Student: The target is an RpiR family transcriptional regulator from Ligilactobacillus saerimneri.

Target sequence: MNDQNIINVIYSKLAGMRPTDQKIAQVLLEDPTRAVDFTISQLARLATVSDASVTRFCKSLALTGFHQLKIELAKAANDQTNYYQQVNADNIQKSIG

Starting antibody Fv, numbered sequentially along each chain: VH: QVQLVQSGAEVKKPGSSVKVSCKASGYTFTDFEMHWVRQAPGQGLEWMGWIFPMFDETQYNEKFKGRVTITADKSTSTAYMELSSLRSEDTAVYYCARLDEGDDYWGQGTTVTVSS VL: DIQMTQSPSSLSASVGDRVTITCKASQNINRYLAWYQQKPGKAPKSLISSASKLVSGVPSRFSGSGSGTDFTLTISSLQPEDFATYFCQQDYSDAYTFGQGTKVEIK

Backbone model:
Amino acid sequence: MNDQNIINVIYSKLAGMRPTDQKIAQVLLEDPTRAVDFTISQLARLATVSDASVTRFCKSLALTGFHQLKIELAKAANDQTNYYQQVNADNIQKSIG
Amino acid sequence: QVQLVQSGAEVKKPGSSVKVSCKASGYTFTDFEMHWVRQAPGQGLEWMGWIFPMFDETQYNEKFKGRVTITADKSTSTAYMELSSLRSEDTAVYYCARLDEGDDYWGQGTTVTVSS
Amino acid sequence: DIQMTQSPSSLSASVGDRVTITCKASQNINRYLAWYQQKPGKAPKSLISSASKLVSGVPSRFSGSGSGTDFTLTISSLQPEDFATYFCQQDYSDAYTFGQGTKVEIK
């Protein structure tokens, strides 16, 4: 499976996304490194969508949910393998939702 | 295995209300939208609305706005659809469904008959 | 509202025939189109998601194509269990809509 950079996947799908997904994508694409730190509600508010819309967006990218999206954003934001390990450890905390 | 079990058939008079239940099992109830779809005798499928239980968020078909209320009880993993001001054209089979991009599950359907 | 119009509304076919059903959306819905099969007295069953993605367990004689406004469901060689009503459905909008259905009958 081609699991290229999630940011590249979002760019490639952007024109074909439904309207609420496009709003979310645009927020993520403006500052991908900053997006790693969003809560689901912060992202929803910035995109002017609901929390449910963020969950649907994640599923449309074949992700299980927002936690997995944050992992993929962290991978994309960082070229060094050590940063991925650090970001993944921080994202294991399960209090978002 | 995912299962959606609906409440039994109902016979109602015009002007009354009906509330159909849908008990979900076999998955995390709060993680998925629950949809309601009805089908009048000999007719097609008509989408009524959905609820996302995690956020208690709903979306309704404009045709039914003002008459339909969709709710969920997270503690019992049960969704409800209430339709008020019933008319004879509301006679239909009412389905609950977890619609998730081809990973779809449907309840057995609840027949609601509206007659005087 | 996004209207979904199917054609034909019904058709008669024989076992082994190639069957084609079309669905037209009132606006561009990209690939946000599903196909369902329904037999009398039963709940609908998902066949195709995302215009062309075959649902697990669905026979390979079923295929979907199209994007934008024009979509097609094809049954390459009709089997006895395929006599049913078929519905398209869009999930491009938060407010879903179904096509009116196409009944496939024995000739």

All structures and binding outcomes here come from computational predictions rather than measurements.

What does heavy-chain D31E do?

Tutor: Predicted binding is about the same. This CDR-H1 residue hydrogen-bonds to target K59 through its backbone, which glutamate offers just as aspartate does. The starting sequence remains the best design so far.

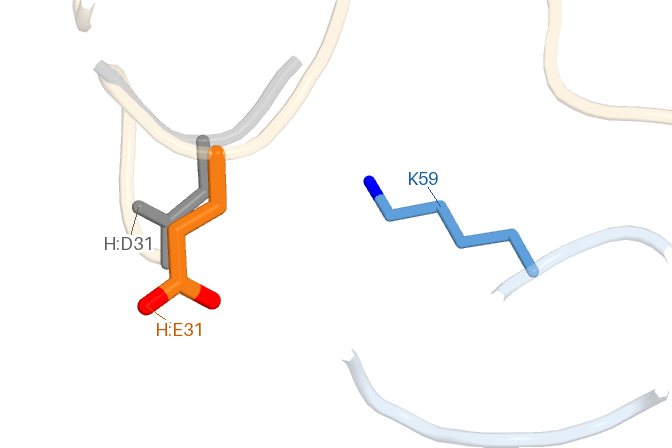
Heavy-chain D31E beside target K59, with the old side chain in gray, the new one in orange and the target in blue. These views use one predicted model apiece and draw its polar contacts as dashes; some don't hold up in repeat predictions, and the text doesn't count them.

Student: What about light-chain D91I?

Tutor: That mutation is expected to hurt, so D91 stays. Its backbone, in CDR-L3, hydrogen-bonds to target R18. The isoleucine mutant cannot be placed reliably against the target, leaving the cause uncertain.

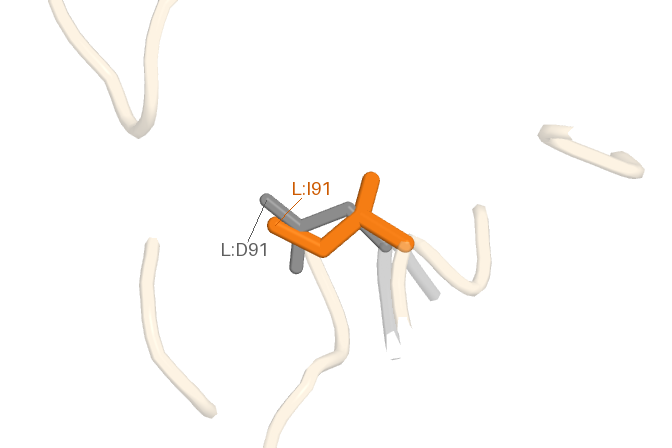
A close view of light-chain D91I.

Student: Suppose heavy-chain D31G and D100N are made together?

Tutor: Predicted binding hardly changes, and neither is kept. Glycine preserves the backbone hydrogen bond to target K59, again suggesting that the side chain matters little there. In CDR-H3, D100 only grazes K59, and N100 has no lasting contact. Elsewhere, light-chain N30 loses its hydrogen bond to target G16.

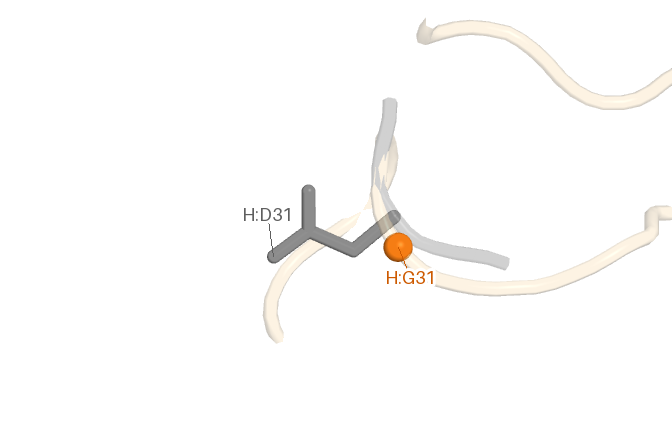
A close view of heavy-chain D31G.

Student: How does light-chain N30Q fare?

Tutor: Predicted binding is weaker, so N30 remains. This CDR-L1 asparagine rests against target G16 and hydrogen-bonds to its backbone. Glutamine still touches G16 but bonds to the backbone of target M17 instead. Its extra methylene may carry the amide past the more favorable partner.

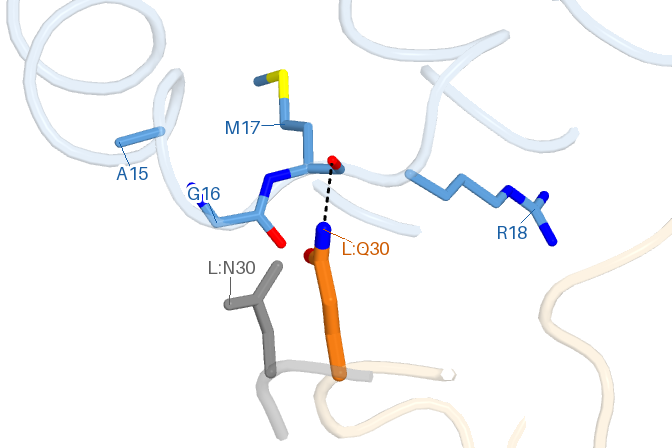
Light-chain N30Q with target A15, G16, M17 and R18.

Student: And heavy-chain F55L?

Tutor: It is expected to hurt and is set aside. The F55 ring in CDR-H2 lies against target I40, D51 and A52. Leucine is also hydrophobic, but being smaller and branched, it may cover that patch less well. This is an inference, since the mutant has no dependable modelled position on the target.

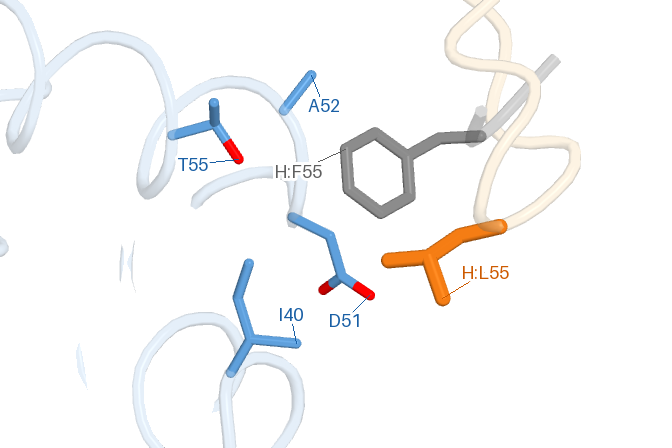
Heavy-chain F55L with target I40, D51, A52 and T55.

Student: What happens with heavy-chain E33Q?

Tutor: Predicted binding holds about level, and E33 stays. The CDR-H1 glutamate lies along target R56 and forms a salt bridge with it. Glutamine has nearly the same shape, keeps the packing and makes a hydrogen bond instead. A neutral polar partner for the arginine seems sufficient here.

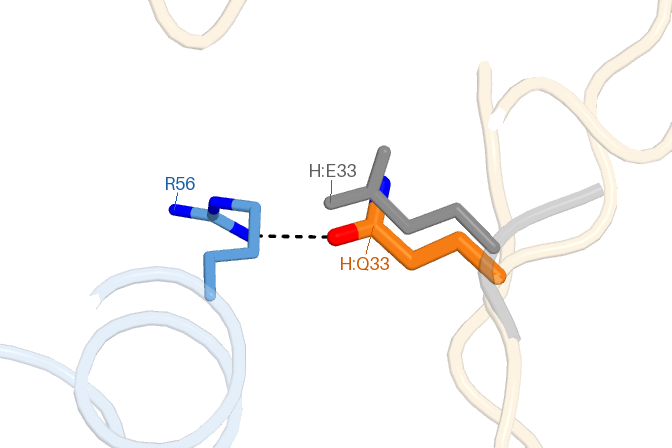
Heavy-chain E33Q beside target R56.

Student: What does light-chain Y92K do?

Tutor: Predicted binding is much weaker, and the mutation is dropped. In CDR-L3, Y92 sits against target R18 and P19, and an aromatic face generally suits both arginine's flat guanidinium group and proline's ring. Lysine lacks that face and would bring positive charge near R18, though its actual placement is uncertain.

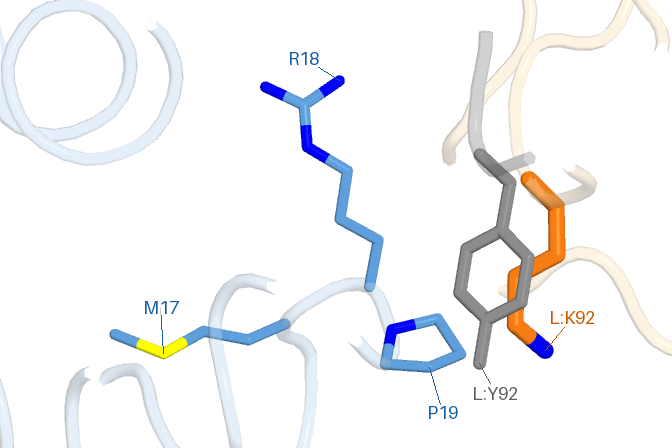
Light-chain Y92K laid onto the earlier design's pose, with target M17, R18 and P19.

Student: And the opposite charge, light-chain Y92E?

Tutor: This too is expected to hurt badly, so Y92 stays. Again, no trustworthy bound arrangement emerges. Glutamate could in principle attract target R18, so repulsion cannot account for both mutants. The likelier common cause is the loss of the ring against target R18 and P19.

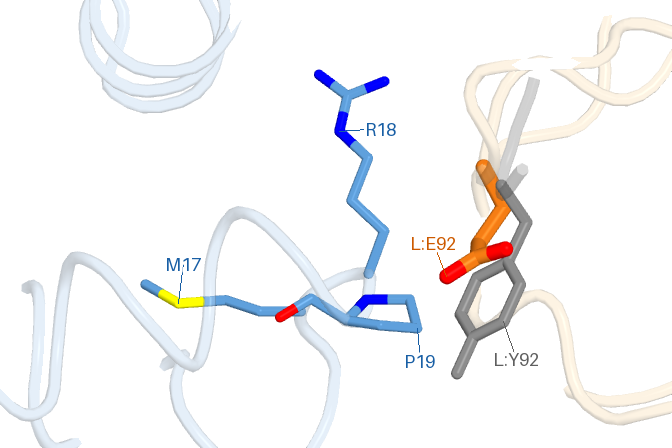
Light-chain Y92E overlaid on the earlier design's pose, with target M17, R18 and P19.

Student: How about light-chain Y32M?

Tutor: Predicted binding is far weaker, and methionine is not adopted. Y32 in CDR-L1 leans on target M17 and R18. A flexible chain may be a poor substitute for a rigid ring there, but the mutant's position is too uncertain to show its contacts.

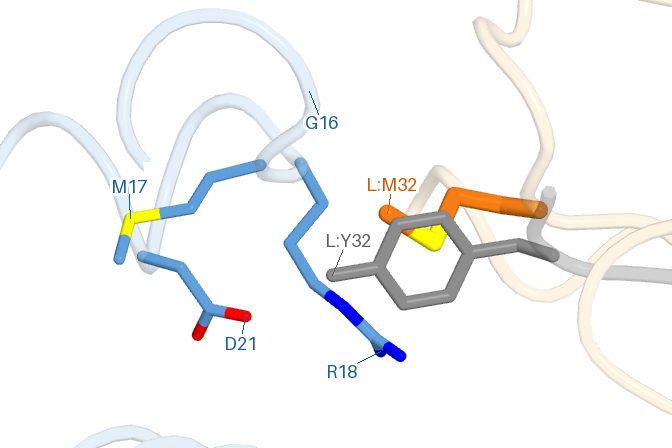
Light-chain Y32M with target G16, M17, R18 and D21.

Student: What comes of pairing heavy-chain E101T with light-chain Y32F?

Tutor: The pair is expected to hurt greatly, and neither is carried forward. Threonine removes the charge behind the salt bridge from CDR-H3 to target R18. Phenylalanine removes the hydroxyl from the ring that meets target M17 and R18. With simultaneous mutations and no reliable model of the complex, neither can be singled out.

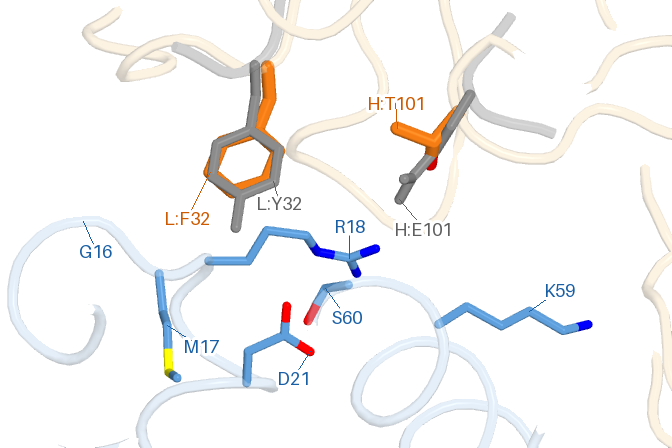
Light-chain Y32F and heavy-chain E101T with target G16, M17, R18, D21, K59 and S60.

Student: What about light-chain Y32H?

Tutor: Predicted binding is stronger, making this the best design so far. Histidine keeps a ring against target R18 and trades the packing on target M17 for a hydrogen bond to the backbone of target G16. R18 also switches salt-bridge partners, from heavy-chain E101 to light-chain D94. A compact ring with a well-placed hydrogen-bond donor may be what suits this site, and neither methionine nor phenylalanine offers that combination.

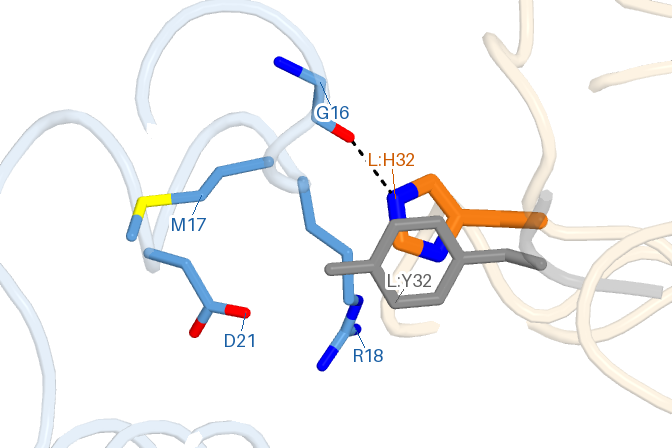
Light-chain Y32H with target G16, M17, R18 and D21.

Student: On that background, what does light-chain D91Q do?

Tutor: It is expected to hurt, so D91 is retained. Both residues make the same backbone hydrogen bond to target R18, so the contacts do not explain the difference. Since isoleucine is also disfavored, aspartate may contribute indirectly, through loop shape or negative charge near the arginine.

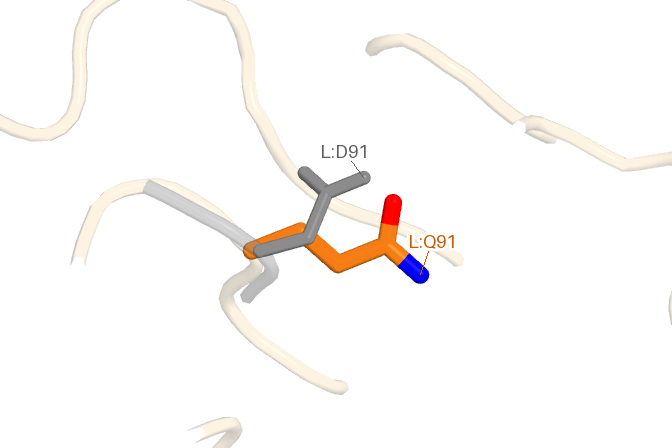
A close view of light-chain D91Q.

Student: How does heavy-chain F52Q turn out?

Tutor: It is expected to help, and it joins light-chain Y32H in the best design so far. The CDR-H2 phenylalanine contacts target A52 and T55, whereas glutamine touches only A52. Heavy-chain W50 now also settles against target A52, and target R18 returns from light-chain D94 to heavy-chain E101. Removing the bulky ring may let the neighboring tryptophan approach the target helix.

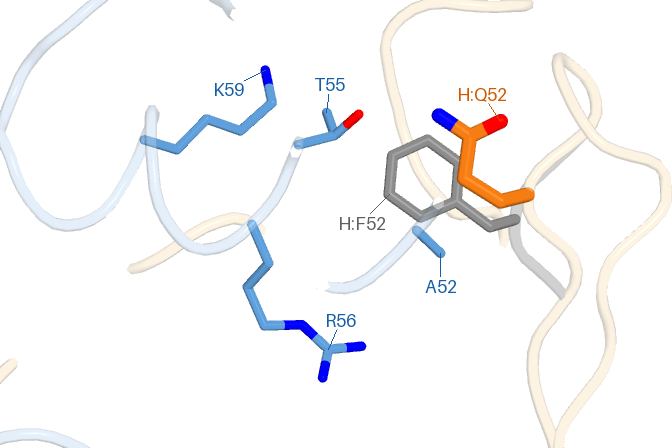
Heavy-chain F52Q with target A52, T55, R56 and K59.

Student: And heavy-chain E57Q together with light-chain D91E?

Tutor: Predicted binding is weaker, and both are left behind. Heavy-chain E57 hydrogen-bonds to target S50 and the backbone of target A52, and also rests against A52. Glutamine retains only the bond to the backbone. Light-chain E91 preserves its own backbone bond to target R18.

Meanwhile, R18 gains hydrogen bonds to the backbones of light-chain Y92 and S93, and swaps heavy-chain E101 for light-chain D94. New contacts evidently need not mean stronger predicted binding. The cost could lie in the losses around target S50, in replacing light-chain D91, or in both.

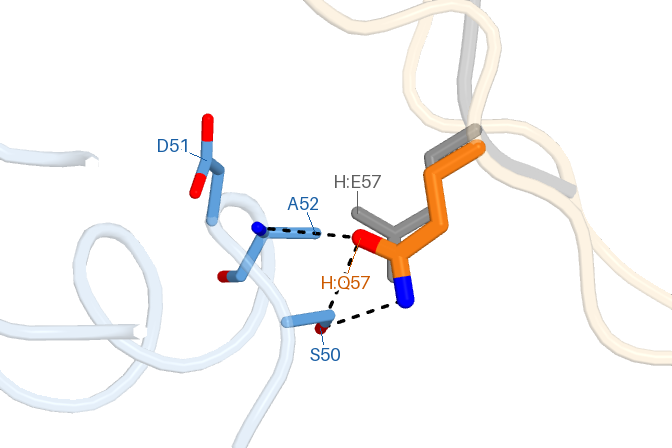
Heavy-chain E57Q with target S50, D51 and A52.

Student: What is the effect of light-chain S93D?

Tutor: Predicted binding is essentially unchanged, and S93 stays. Neither serine nor aspartate makes a consistent target contact. Although this loop lies near the target's arginines, an extra negative charge without a partner appears to add little.

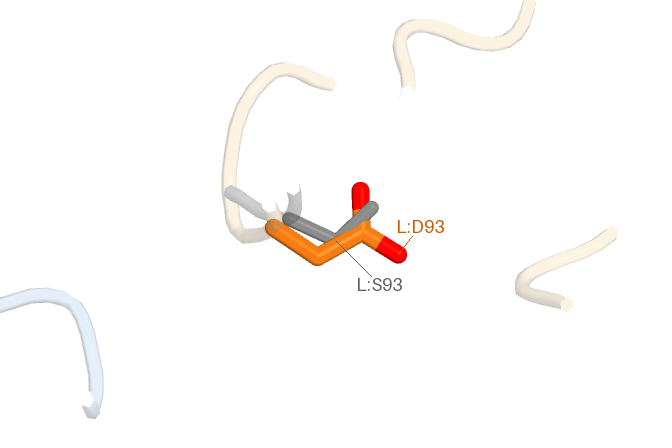
A close view of light-chain S93D.

Student: And its neighbor, with light-chain D94N?

Tutor: Predicted binding becomes much weaker, so D94 is kept. Its salt bridge with target R56 gives way to a neutral hydrogen bond. Asparagine is almost the same size, which points to charge as the important feature. Compare heavy-chain E33Q, which is tolerated in the starting design: acids that meet the same arginine need not matter equally.

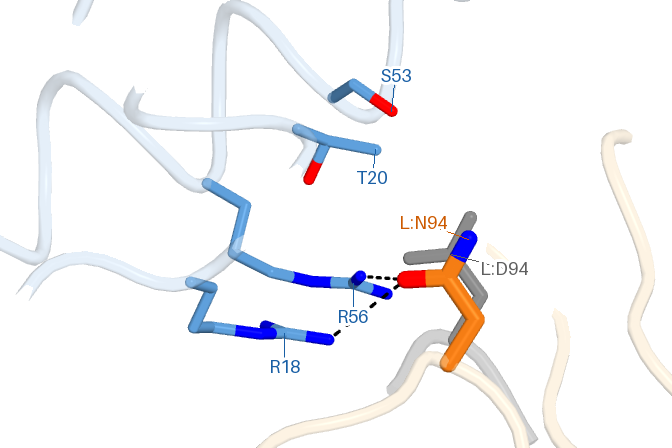
Light-chain D94N with target R18, T20, S53 and R56.

Student: What does light-chain N30S do?

Tutor: It is expected to make little difference, and N30 remains. Serine gives up the packing against target G16 but keeps the hydrogen bond to its backbone. Taken with the glutamine mutant, this suggests that a short polar side chain fits better than a longer one.

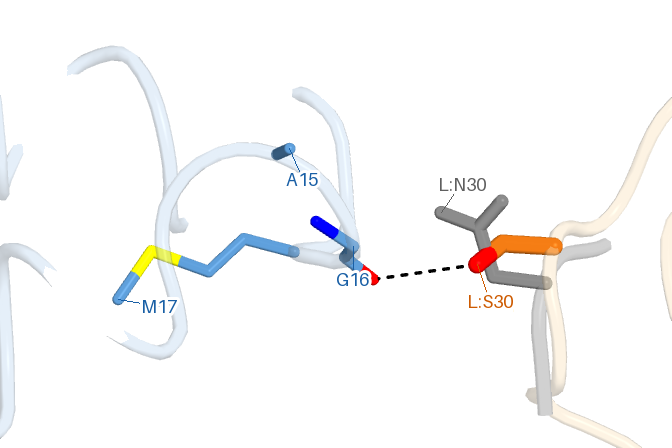
Light-chain N30S with target A15, G16 and M17.

Student: What happens when heavy-chain E101Q is combined with light-chain Y96P?

Tutor: Together they are expected to help, and both enter the best design so far. Heavy-chain residue 101 loses its salt bridge to target R18 and, as glutamine, only brushes target K59 and S60. Light-chain D94 picks up R18 while holding on to target R56. Neither tyrosine nor proline at light-chain position 96 steadily touches the target, so any effect there is probably indirect, perhaps through the shape of CDR-L3. The gain cannot be assigned to either mutation alone.

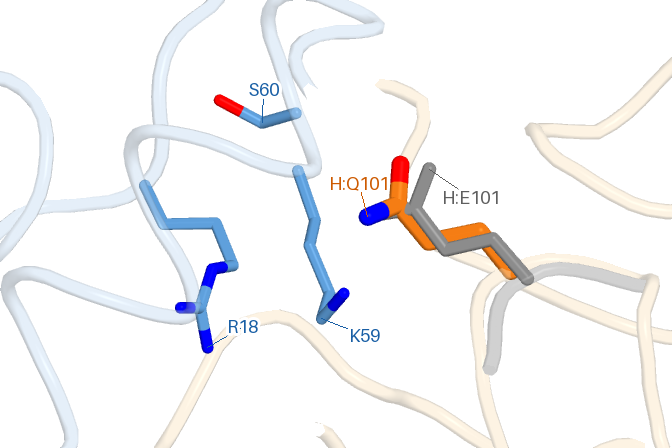
Heavy-chain E101Q with target R18, K59 and S60.

Student: Which design is best overall?

Tutor: The one carrying heavy-chain F52Q and E101Q with light-chain Y32H and Y96P. Its predicted binding is much stronger than the starting design's, and its interface is modelled with confidence.

Its sequence is: VH: QVQLVQSGAEVKKPGSSVKVSCKASGYTFTDFEMHWVRQAPGQGLEWMGWIQPMFDETQYNEKFKGRVTITADKSTSTAYMELSSLRSEDTAVYYCARLDQGDDYWGQGTTVTVSS VL: DIQMTQSPSSLSASVGDRVTITCKASQNINRHLAWYQQKPGKAPKSLISSASKLVSGVPSRFSGSGSGTDFTLTISSLQPEDFATYFCQQDYSDAPTFGQGTKVEIK

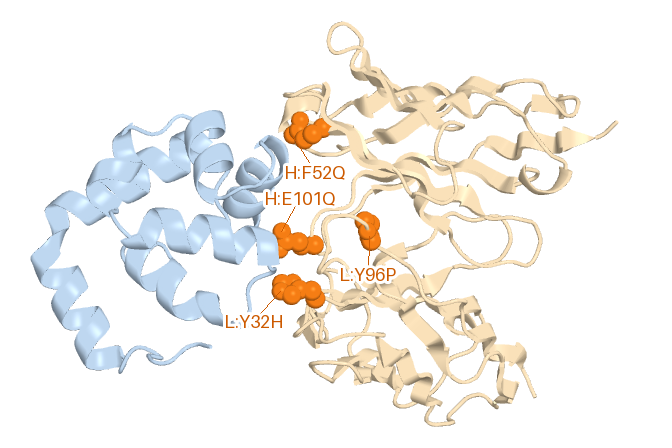
The whole final complex, with the target in pale blue, the binder in pale orange and the side chains that differ from the start as orange spheres.

Student: So what does this target want from a binder?

Tutor: Around target G16 to P19, the predictions favor rings against R18: tyrosine at light-chain 92, which also covers P19, and histidine at light-chain 32, which also hydrogen-bonds to the G16 backbone. A short polar residue suits light-chain 30. Light-chain 94 calls for a negative charge, with aspartate bridging target R18 and R56, while heavy-chain 33 can meet R56 with either glutamate or glutamine.

Around target A52, they favor phenylalanine at heavy-chain 55 and glutamine at heavy-chain 52, alongside packing from heavy-chain W50 and hydrogen bonds from heavy-chain E57. Heavy-chain 31 holds target K59 through its backbone and tolerates different side chains. Heavy-chain Q101 and light-chain P96 are supported only as a pair.

The predictions argue against charged replacements for light-chain Y92, methionine at light-chain 32 and neutralizing light-chain D94. Less sharply, they disfavor replacing light-chain D91, lengthening light-chain N30 and trading the heavy-chain F55 ring for leucine.